# Interface mutations in a minibinder against an IDEAL domain-containing protein

The target was the IDEAL domain-containing protein of Halalkalibacter nanhaiisediminis.

Target sequence, possibly one domain of the protein: MVICLSSLLWLESERKVNEMKTINFSDLSLEVTKKQLHSMVATVLEGNYQIFWGFSKGKMILNIYNKDVNNKLTFIRHKGFLELVDVHILSQPLIQTLDTCIDFSVKVYQKSVDNNKTKKDFIYQEIDDCLLELHRQKKLNNVTNIEKLKMKLAELYEEWQACQ

Starting minibinder: NEEELDPNAFAFEIDSVPTKEEIKKALKKDDPSLEELAILIYYLAALIDDDEELEKKLEKAVKELQKSKKAKKLYKKMSKKFSQ

Computed backbone of the complex, before any changes:
């Protein structure tokens, strides 16, 4: 597995964000235990950060900041755990803390791989369904529907290729 | 240009992890201070498992912080500072 995933995510984001110097992760769904959150909070407070803890619209917003940087983590509280949903980071040291405390980079990478695998499986199923229907329409000699299904198959094949 | 703010938003600062004694003291208070309310919310958000009585105390602490002019002002100040 990518042990240096945080460095890869940082480099990719830095190239795109060199003008802004930020790294953003949105639409996450990473489970963080309350023990993991506690360890993270204790670690950053030992390390020259201050914490602003905000509550808005049912979400918990954790700002971890000093004079130079602000890092923002957004959580939704569930029964027994927290769901990390957005991360806005302006400092590399905080990514290292997240990796140590919650396996952040590994979890982000694995979620991306799992999402891509799920997308591939869905596309494959749609291709199978279209091939079955194409067979039916050829028996009916429905030229219009045959053409539509061939166009849909071409689009699905392109999508499947993009997931490789 | 934030056109809409959550009128019930609030915030507090943490400069240390609360001790078990500080949490126990805050749990027993009938009229906790703003700092004690923040300790309760940290405890309930970060440390506590499912407990119906403590969830009731969390709801009460949230309502008090939503009324707090100081906690609302802190949320606006920090939101403005970090949105730039």
């Amino acid at each position: 597995m990518v042990i240096c995933l945080s460095s890869l995510l940082w480099l990719e984001s830095e190239r795109k964000v060199n003008e802004m110097k930020t790294i953003n992760f949105s639409d996450l769904s990473l489970e963080v235990t309350k023990k993991q959150l506690h360890s993270m909070v204790a670690t950053v407070l030992e390390g020259n950060y201050q914490i602003f803890w905000g509550f808005s619209k049912g979400k918990m917003i954790l700002n971890i900041y000093n004079k130079d940087v602000n890092n923002k983590l957004t959580f939704i509280r569930h029964k027994g755990f927290l769901e990390l949903v957005d991360v806005h980071i302006l400092s590399q040291p905080l990514i290292q803390t997240l990796d140590t405390c919650i396996d952040f980079s590994v979890k982000v990478y694995q979620k991306s791989v799992d999402n891509n695998k799920t997308k591939k499986d869905f596309i494959y199923q749609e291709i199978d369904d279209c091939l079955l229907e194409l067979h039916r329409q050829k028996k009916l000699n429905n030229v219009t529907n045959i053409e539509k299904l061939k166009m849909k198959l071409a689009e699905l094949y392109e999508e499947w290729q993009a997931c490789q | 240009n934030e056109e809409e703010l959550d009128p019930n938003a609030f915030a507090f600062e943490i400069d240390s992890v609360p001790t078990k004694e500080e949490i126990k003291k805050a749990l027993k208070k009938d009229d906790p201070s703003l700092e004690e309310l923040a300790i309760l919310i940290y405890y309930l958000a970060a440390l506590i498992d499912d407990d119906e009585e403590l969830e009731k105390k969390l709801e009460k602490a949230v309502k008090e912080l939503q009324k707090s002019k100081k906690a609302k002002k802190l949320y606006k100040k920090m939101s403005k500072k970090f949105s730039q």

All structures and mutation effects described here were predicted by computation, and none was measured in an experiment.

## 1. A11L, Y42H and L44H

The variant combining A11L, Y42H and L44H ranked worse than the starting design. In that design, Ala11 of the binder's strand lay against target Phe52. Tyr42, in helix 2, hydrogen-bonded to target His38 and rested on target Val41 and Trp53, while binder Leu44 only grazed the interface. The variant could not be placed reliably, so its contacts were unknown. Leucine may have crowded position 11, or the shorter, more polar histidine may have replaced Tyr42 poorly.

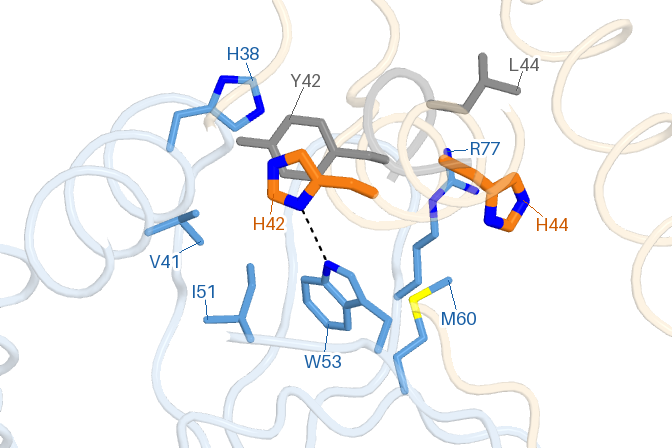
Y42H and L44H near target His38, Val41, Trp53 and Arg77, with old side chains in gray, new ones in orange and target residues in blue. In every panel, a dashed line is a polar contact in that particular model; some don't hold up in repeat predictions, and the text doesn't count them.

## 2. F12H, D15S and M78F

Together, F12H, D15S and M78F were predicted to diminish binding. Binder Phe12 had paired its backbone with target Trp53 and packed against both Trp53 and Phe55. Met78, in helix 4, had contacted target Phe52 and Tyr65, whereas binder Asp15 hardly reached target Leu45. No dependable complex emerged. A polar histidine may have suited the aromatic patch poorly, and a rigid phenylalanine may not have fitted where flexible methionine did.

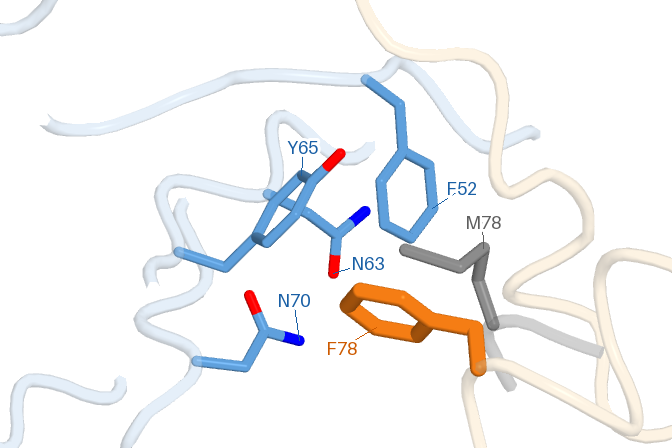
M78F beside target Phe52, Asn63, Tyr65 and Asn70.

## 3. F10N and F12Y

With F10N and F12Y, the binder ranked worse than the starting design. The original phenylalanines had joined the binder's strand to the target's, Phe10 through backbone hydrogen bonding and packing with target Phe55, and Phe12 likewise with target Trp53. The variant's position was uncertain. Both mutations brought polar groups to a hydrophobic surface, a plausible cost that could not be assigned to either alone.

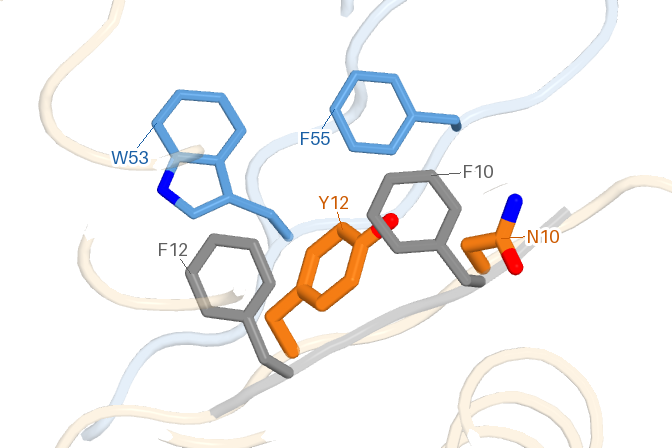
F10N and F12Y with target Trp53 and Phe55.

## 4. A9L and F12L

The pair A9L and F12L also ranked worse. Binder Ala9, in the loop before the strand, had sat against target Ser56, and no trustworthy arrangement was found after the change. Leucine kept position 12 hydrophobic but lacked a flat ring to lay against target Trp53 and Phe55. Shape may therefore have mattered there, although extra bulk at position 9 was another possible cause.

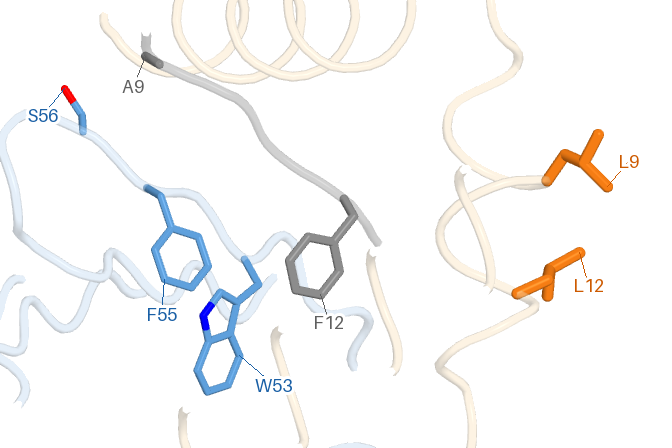
A9L and F12L near target Trp53, Phe55 and Ser56, with the variant superimposed on the earlier design's pose.

## 5. A11G

The single mutation A11G was predicted to boost binding greatly. Where alanine had pressed against target Phe52, glycine only brushed target Phe52, Trp53 and Gly54. Elsewhere, binder Ala45 gained packing against target Trp53, and binder Asp50 lost its contact with target Lys79.

Glycine usually destabilizes a strand, but it can help where surfaces meet very closely. Removing the methyl group probably relieved crowding and let the surrounding residues settle. This variant became the best design so far.

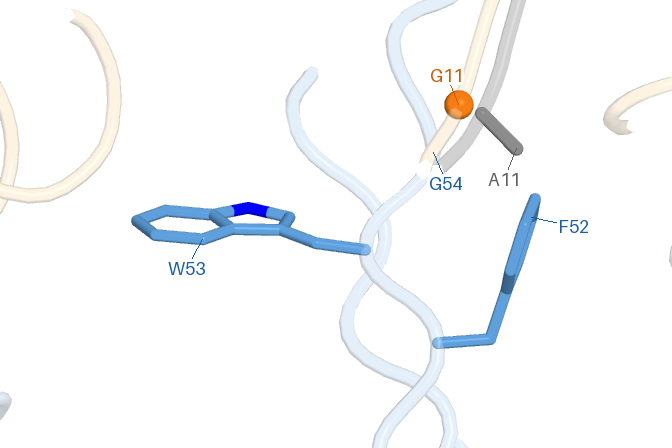
A11G opposite target Phe52, Trp53 and Gly54.

## 6. E4D, A46Y and L58Y

Adding E4D, A46Y and L58Y gave a variant that ranked better. In helix 2, Ala46 had only skimmed the target, but Tyr46 reached target Lys34, Leu37, Gly80, Phe81 and Leu82, and its backbone hydrogen-bonded to target Arg77. In helix 3, Leu58 had made no lasting contact, whereas Tyr58 lay against target Met60 and Arg77. Shortening residue 4 removed a marginal contact with target Lys57.

The neighboring backbone of helix 2 gained hydrogen bonds to target Arg77 and Gly80, while binder Ala45 and Leu47 lost their packing on target Trp53 and His38, respectively. The larger side chains plausibly filled empty space, though their contributions were not separated here. All three mutations were carried forward.

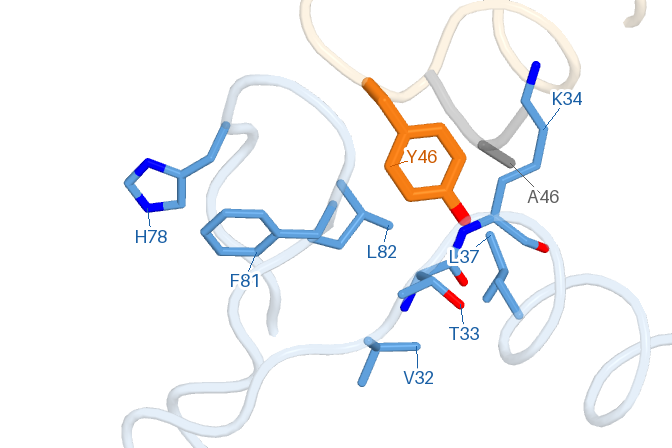
A46Y among target Lys34, Leu37, Phe81 and Leu82, with the old binder superimposed on the new pose.

## 7. K81L

K81L ranked far worse than the best design so far. Lys81, in helix 4, had made only glancing contact with target Tyr65, yet the variant had no reliable binding position. The contacts did not explain so large an effect.

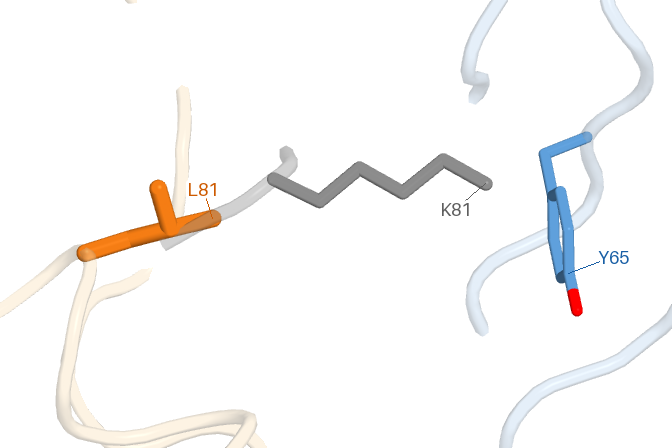
K81L near target Tyr65, with the variant overlaid on the earlier design's pose.

## 8. G11V

G11V was predicted to diminish binding sharply. Binder Gly11 had lain just within reach of target Phe52, Trp53 and Gly54, and with valine the complex could not be modelled with confidence. Valine normally favors strands, so the likelier problem was a lack of room for its branched side chain. That reading also fitted glycine's advantage over alanine and the poorer rank of the variant containing Leu11.

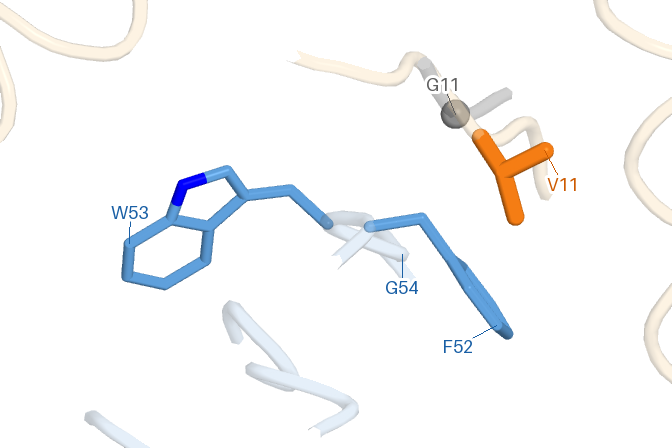
G11V facing target Phe52, Trp53 and Gly54.

## 9. Y46L and Y75F

The variant carrying Y46L and Y75F ranked better. Binder Leu46 kept the contact with target Leu37 and exchanged the tyrosine's other partners for target His38 and Trp53. Phe75, in helix 4, covered target Phe52, Gly54 and Ser56 as Tyr75 had, so those contacts did not require the hydroxyl.

Helix 2 gave up its backbone hydrogen bonds to target Arg77 and Gly80, but its Ile41 and Tyr42 gained packing against target Trp53, and binder Glu13 met target Phe52. A fuller hydrophobic cluster around the tryptophan may have outweighed the lost bonds. Neither mutation was tested alone, and both were kept in the best design so far.

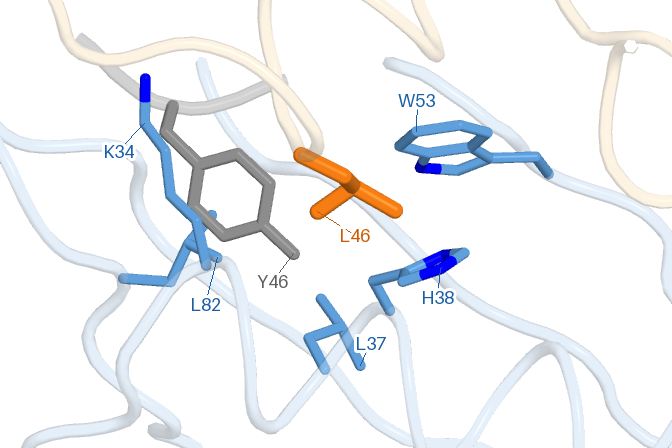
Y46L among target Lys34, Leu37, His38, Trp53 and Leu82, with the old binder overlaid on the new pose.

## 10. V17P and Y58L

Combining V17P with Y58L made the design rank far worse. Val17, in a binder loop, had touched His38 and Ala42 on the target's helix, and binder Tyr58 had leaned on target Arg77. The variant gave no credible placement. Proline could have distorted the loop, but losing the tyrosine was an equally possible cause.

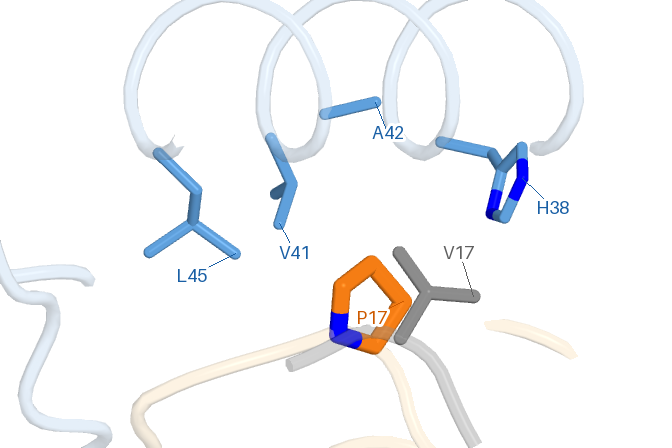
V17P beside target His38, Val41, Ala42 and Leu45.

## 11. Y58L

On its own, Y58L was predicted to diminish binding greatly. Leucine did not maintain the contact with target Arg77. Binder Asp50 also lost its salt bridges to target Lys34 and Arg77, and binder Ile41 left target Trp53. Aromatic rings pack well against arginine, and Tyr58 may have held this one in place for charge pairing. The result supported a role for L58Y in variant 6 and left the effect of V17P unresolved.

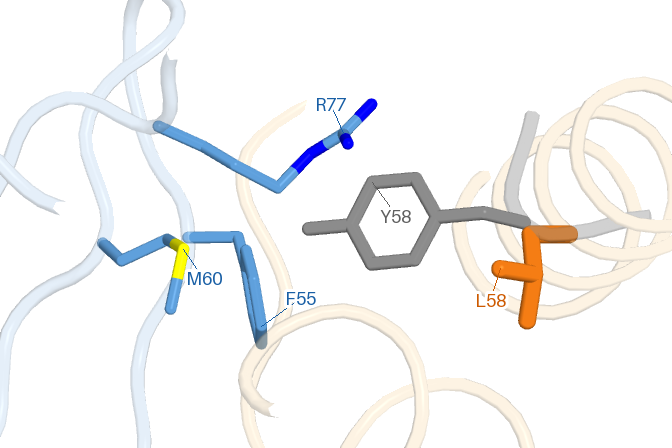
Y58L with target Phe55, Met60 and Arg77.

## 12. F12T and F75W

The variant with F12T and F75W ranked far worse. Binder Thr12 preserved the backbone pairing with target Trp53 but lost the side-chain packing on Trp53 and Phe55. Binder Trp75 retained the phenylalanine's contacts and added target Ile61. Although helix 2 gained contacts with target Met60 and Arg77, binder Ile14 and Ile41 came away from target Trp53, and binder Val17 from target His38.

Erosion of the hydrophobic cluster was a likely explanation. Every variant lacking Phe12 fell in rank, though each carried at least one other mutation.

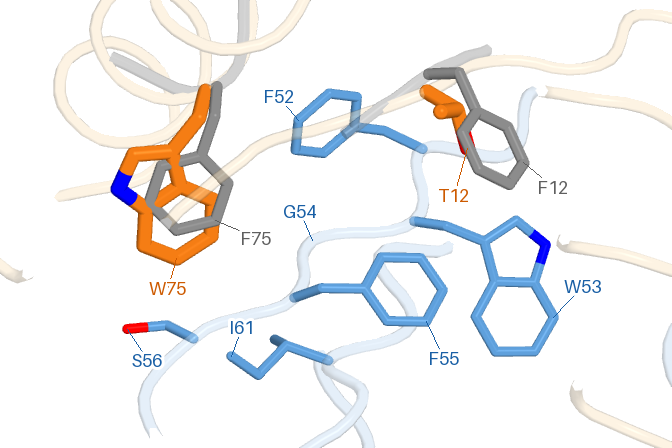
F12T and F75W around target Phe52, Trp53, Phe55 and Ile61.

## 13. D6F

D6F was predicted to diminish binding markedly. Asp6, in the binder's opening loop, had hydrogen-bonded to target Ser56 and the backbone of target Lys57, and had packed against that lysine. Phenylalanine, whose side chain cannot form such bonds, scarcely met either residue. Farther away, binder Asp50 lost its salt bridges and binder Leu44 its backbone hydrogen bond to target Lys34. The site appeared to favor a small hydrogen-bond acceptor over hydrophobic bulk.

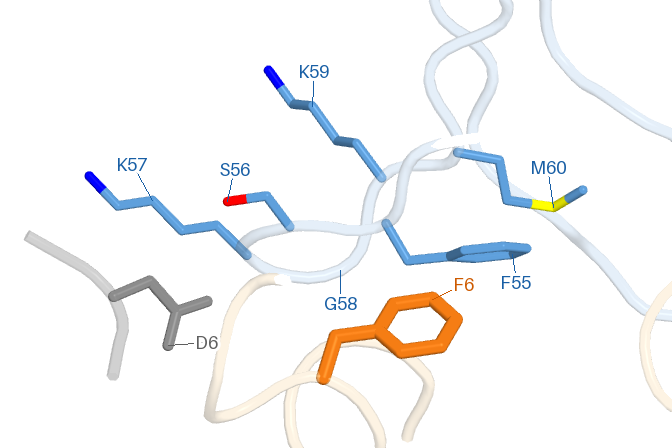
D6F near target Ser56, Lys57 and Gly58, with the old binder superimposed on the new pose.

## 14. L74I and K81N

L74I and K81N together ranked worse. Binder Ile74 still packed against target Phe52, while Asn81 lost the lysine's faint contact with target Tyr65. Helix 2 traded some contacts with target Lys34, His38 and Trp53 for others with Arg77 and Leu82. Both new residues favor helices less than those they replaced, so helix 4 may have been unsettled, but the local contacts offered little explanation.

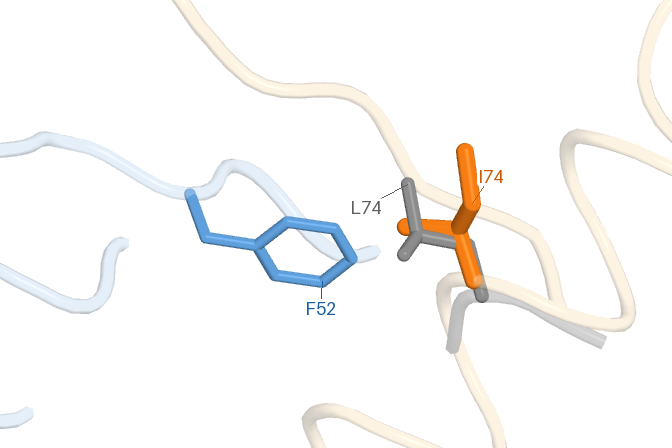
L74I against target Phe52.

## 15. L44Y

L44Y left the ranking essentially unchanged and was not adopted. Binder residue 44 hydrogen-bonded to target Lys34 through its backbone with either side chain, although binder Ile41 lost its contact with target Trp53. The ring was probably tolerated because this position engaged the target through its main chain.

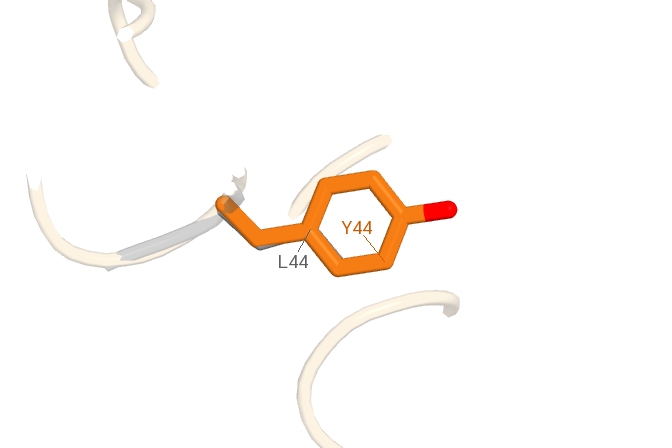
L44Y, with no target residue close enough to be drawn.

## The final design

Variant 9 was the best overall and ranked far better than the starting design, with a confidently predicted interface. Relative to the start, it carried E4D, A11G, A46L, L58Y and Y75F.

Final sequence: NEEDLDPNAFGFEIDSVPTKEEIKKALKKDDPSLEELAILIYYLALLIDDDEELEKKYEKAVKELQKSKKAKKLFKKMSKKFSQ

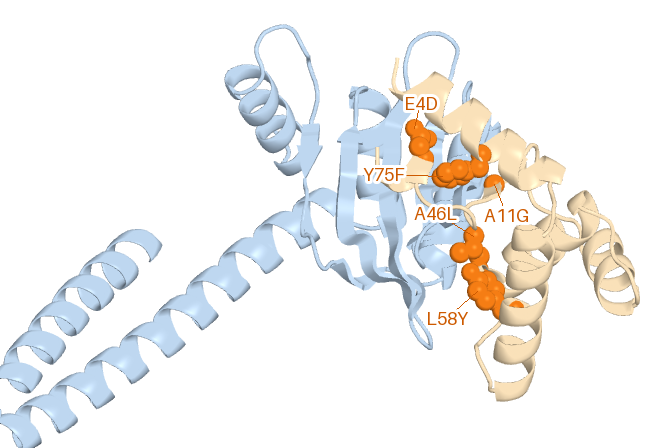
The final complex, with the target in pale blue, the binder in pale orange and the side chains that differ from the start as orange spheres.

## What the target wants from a binder

The predictions favored a binder strand whose Phe10, Phe12 and Ile14 paired with and packed against target Phe55, Trp53 and Ile51, with glycine at the apparently cramped position 11. In the best design, binder Ile41, Tyr42, Ala45 and Leu46 completed a hydrophobic cluster around target Trp53, while the nonpolar Leu74, Phe75, Met78 and Phe82 of helix 4 covered target Phe52.

At the edges, the predictions favored a hydrogen-bonding Asp6 beside target Ser56 and Lys57, and an aromatic Tyr58 against target Arg77, which also formed salt bridges with binder Asp50 and Glu55. Binder position 44 accepted either leucine or tyrosine.

Single mutations argued against a side chain at binder position 11, phenylalanine at 6, and leucine at 58 or 81. Replacing Phe12 was also consistently disfavored, although that evidence came only from combined mutations.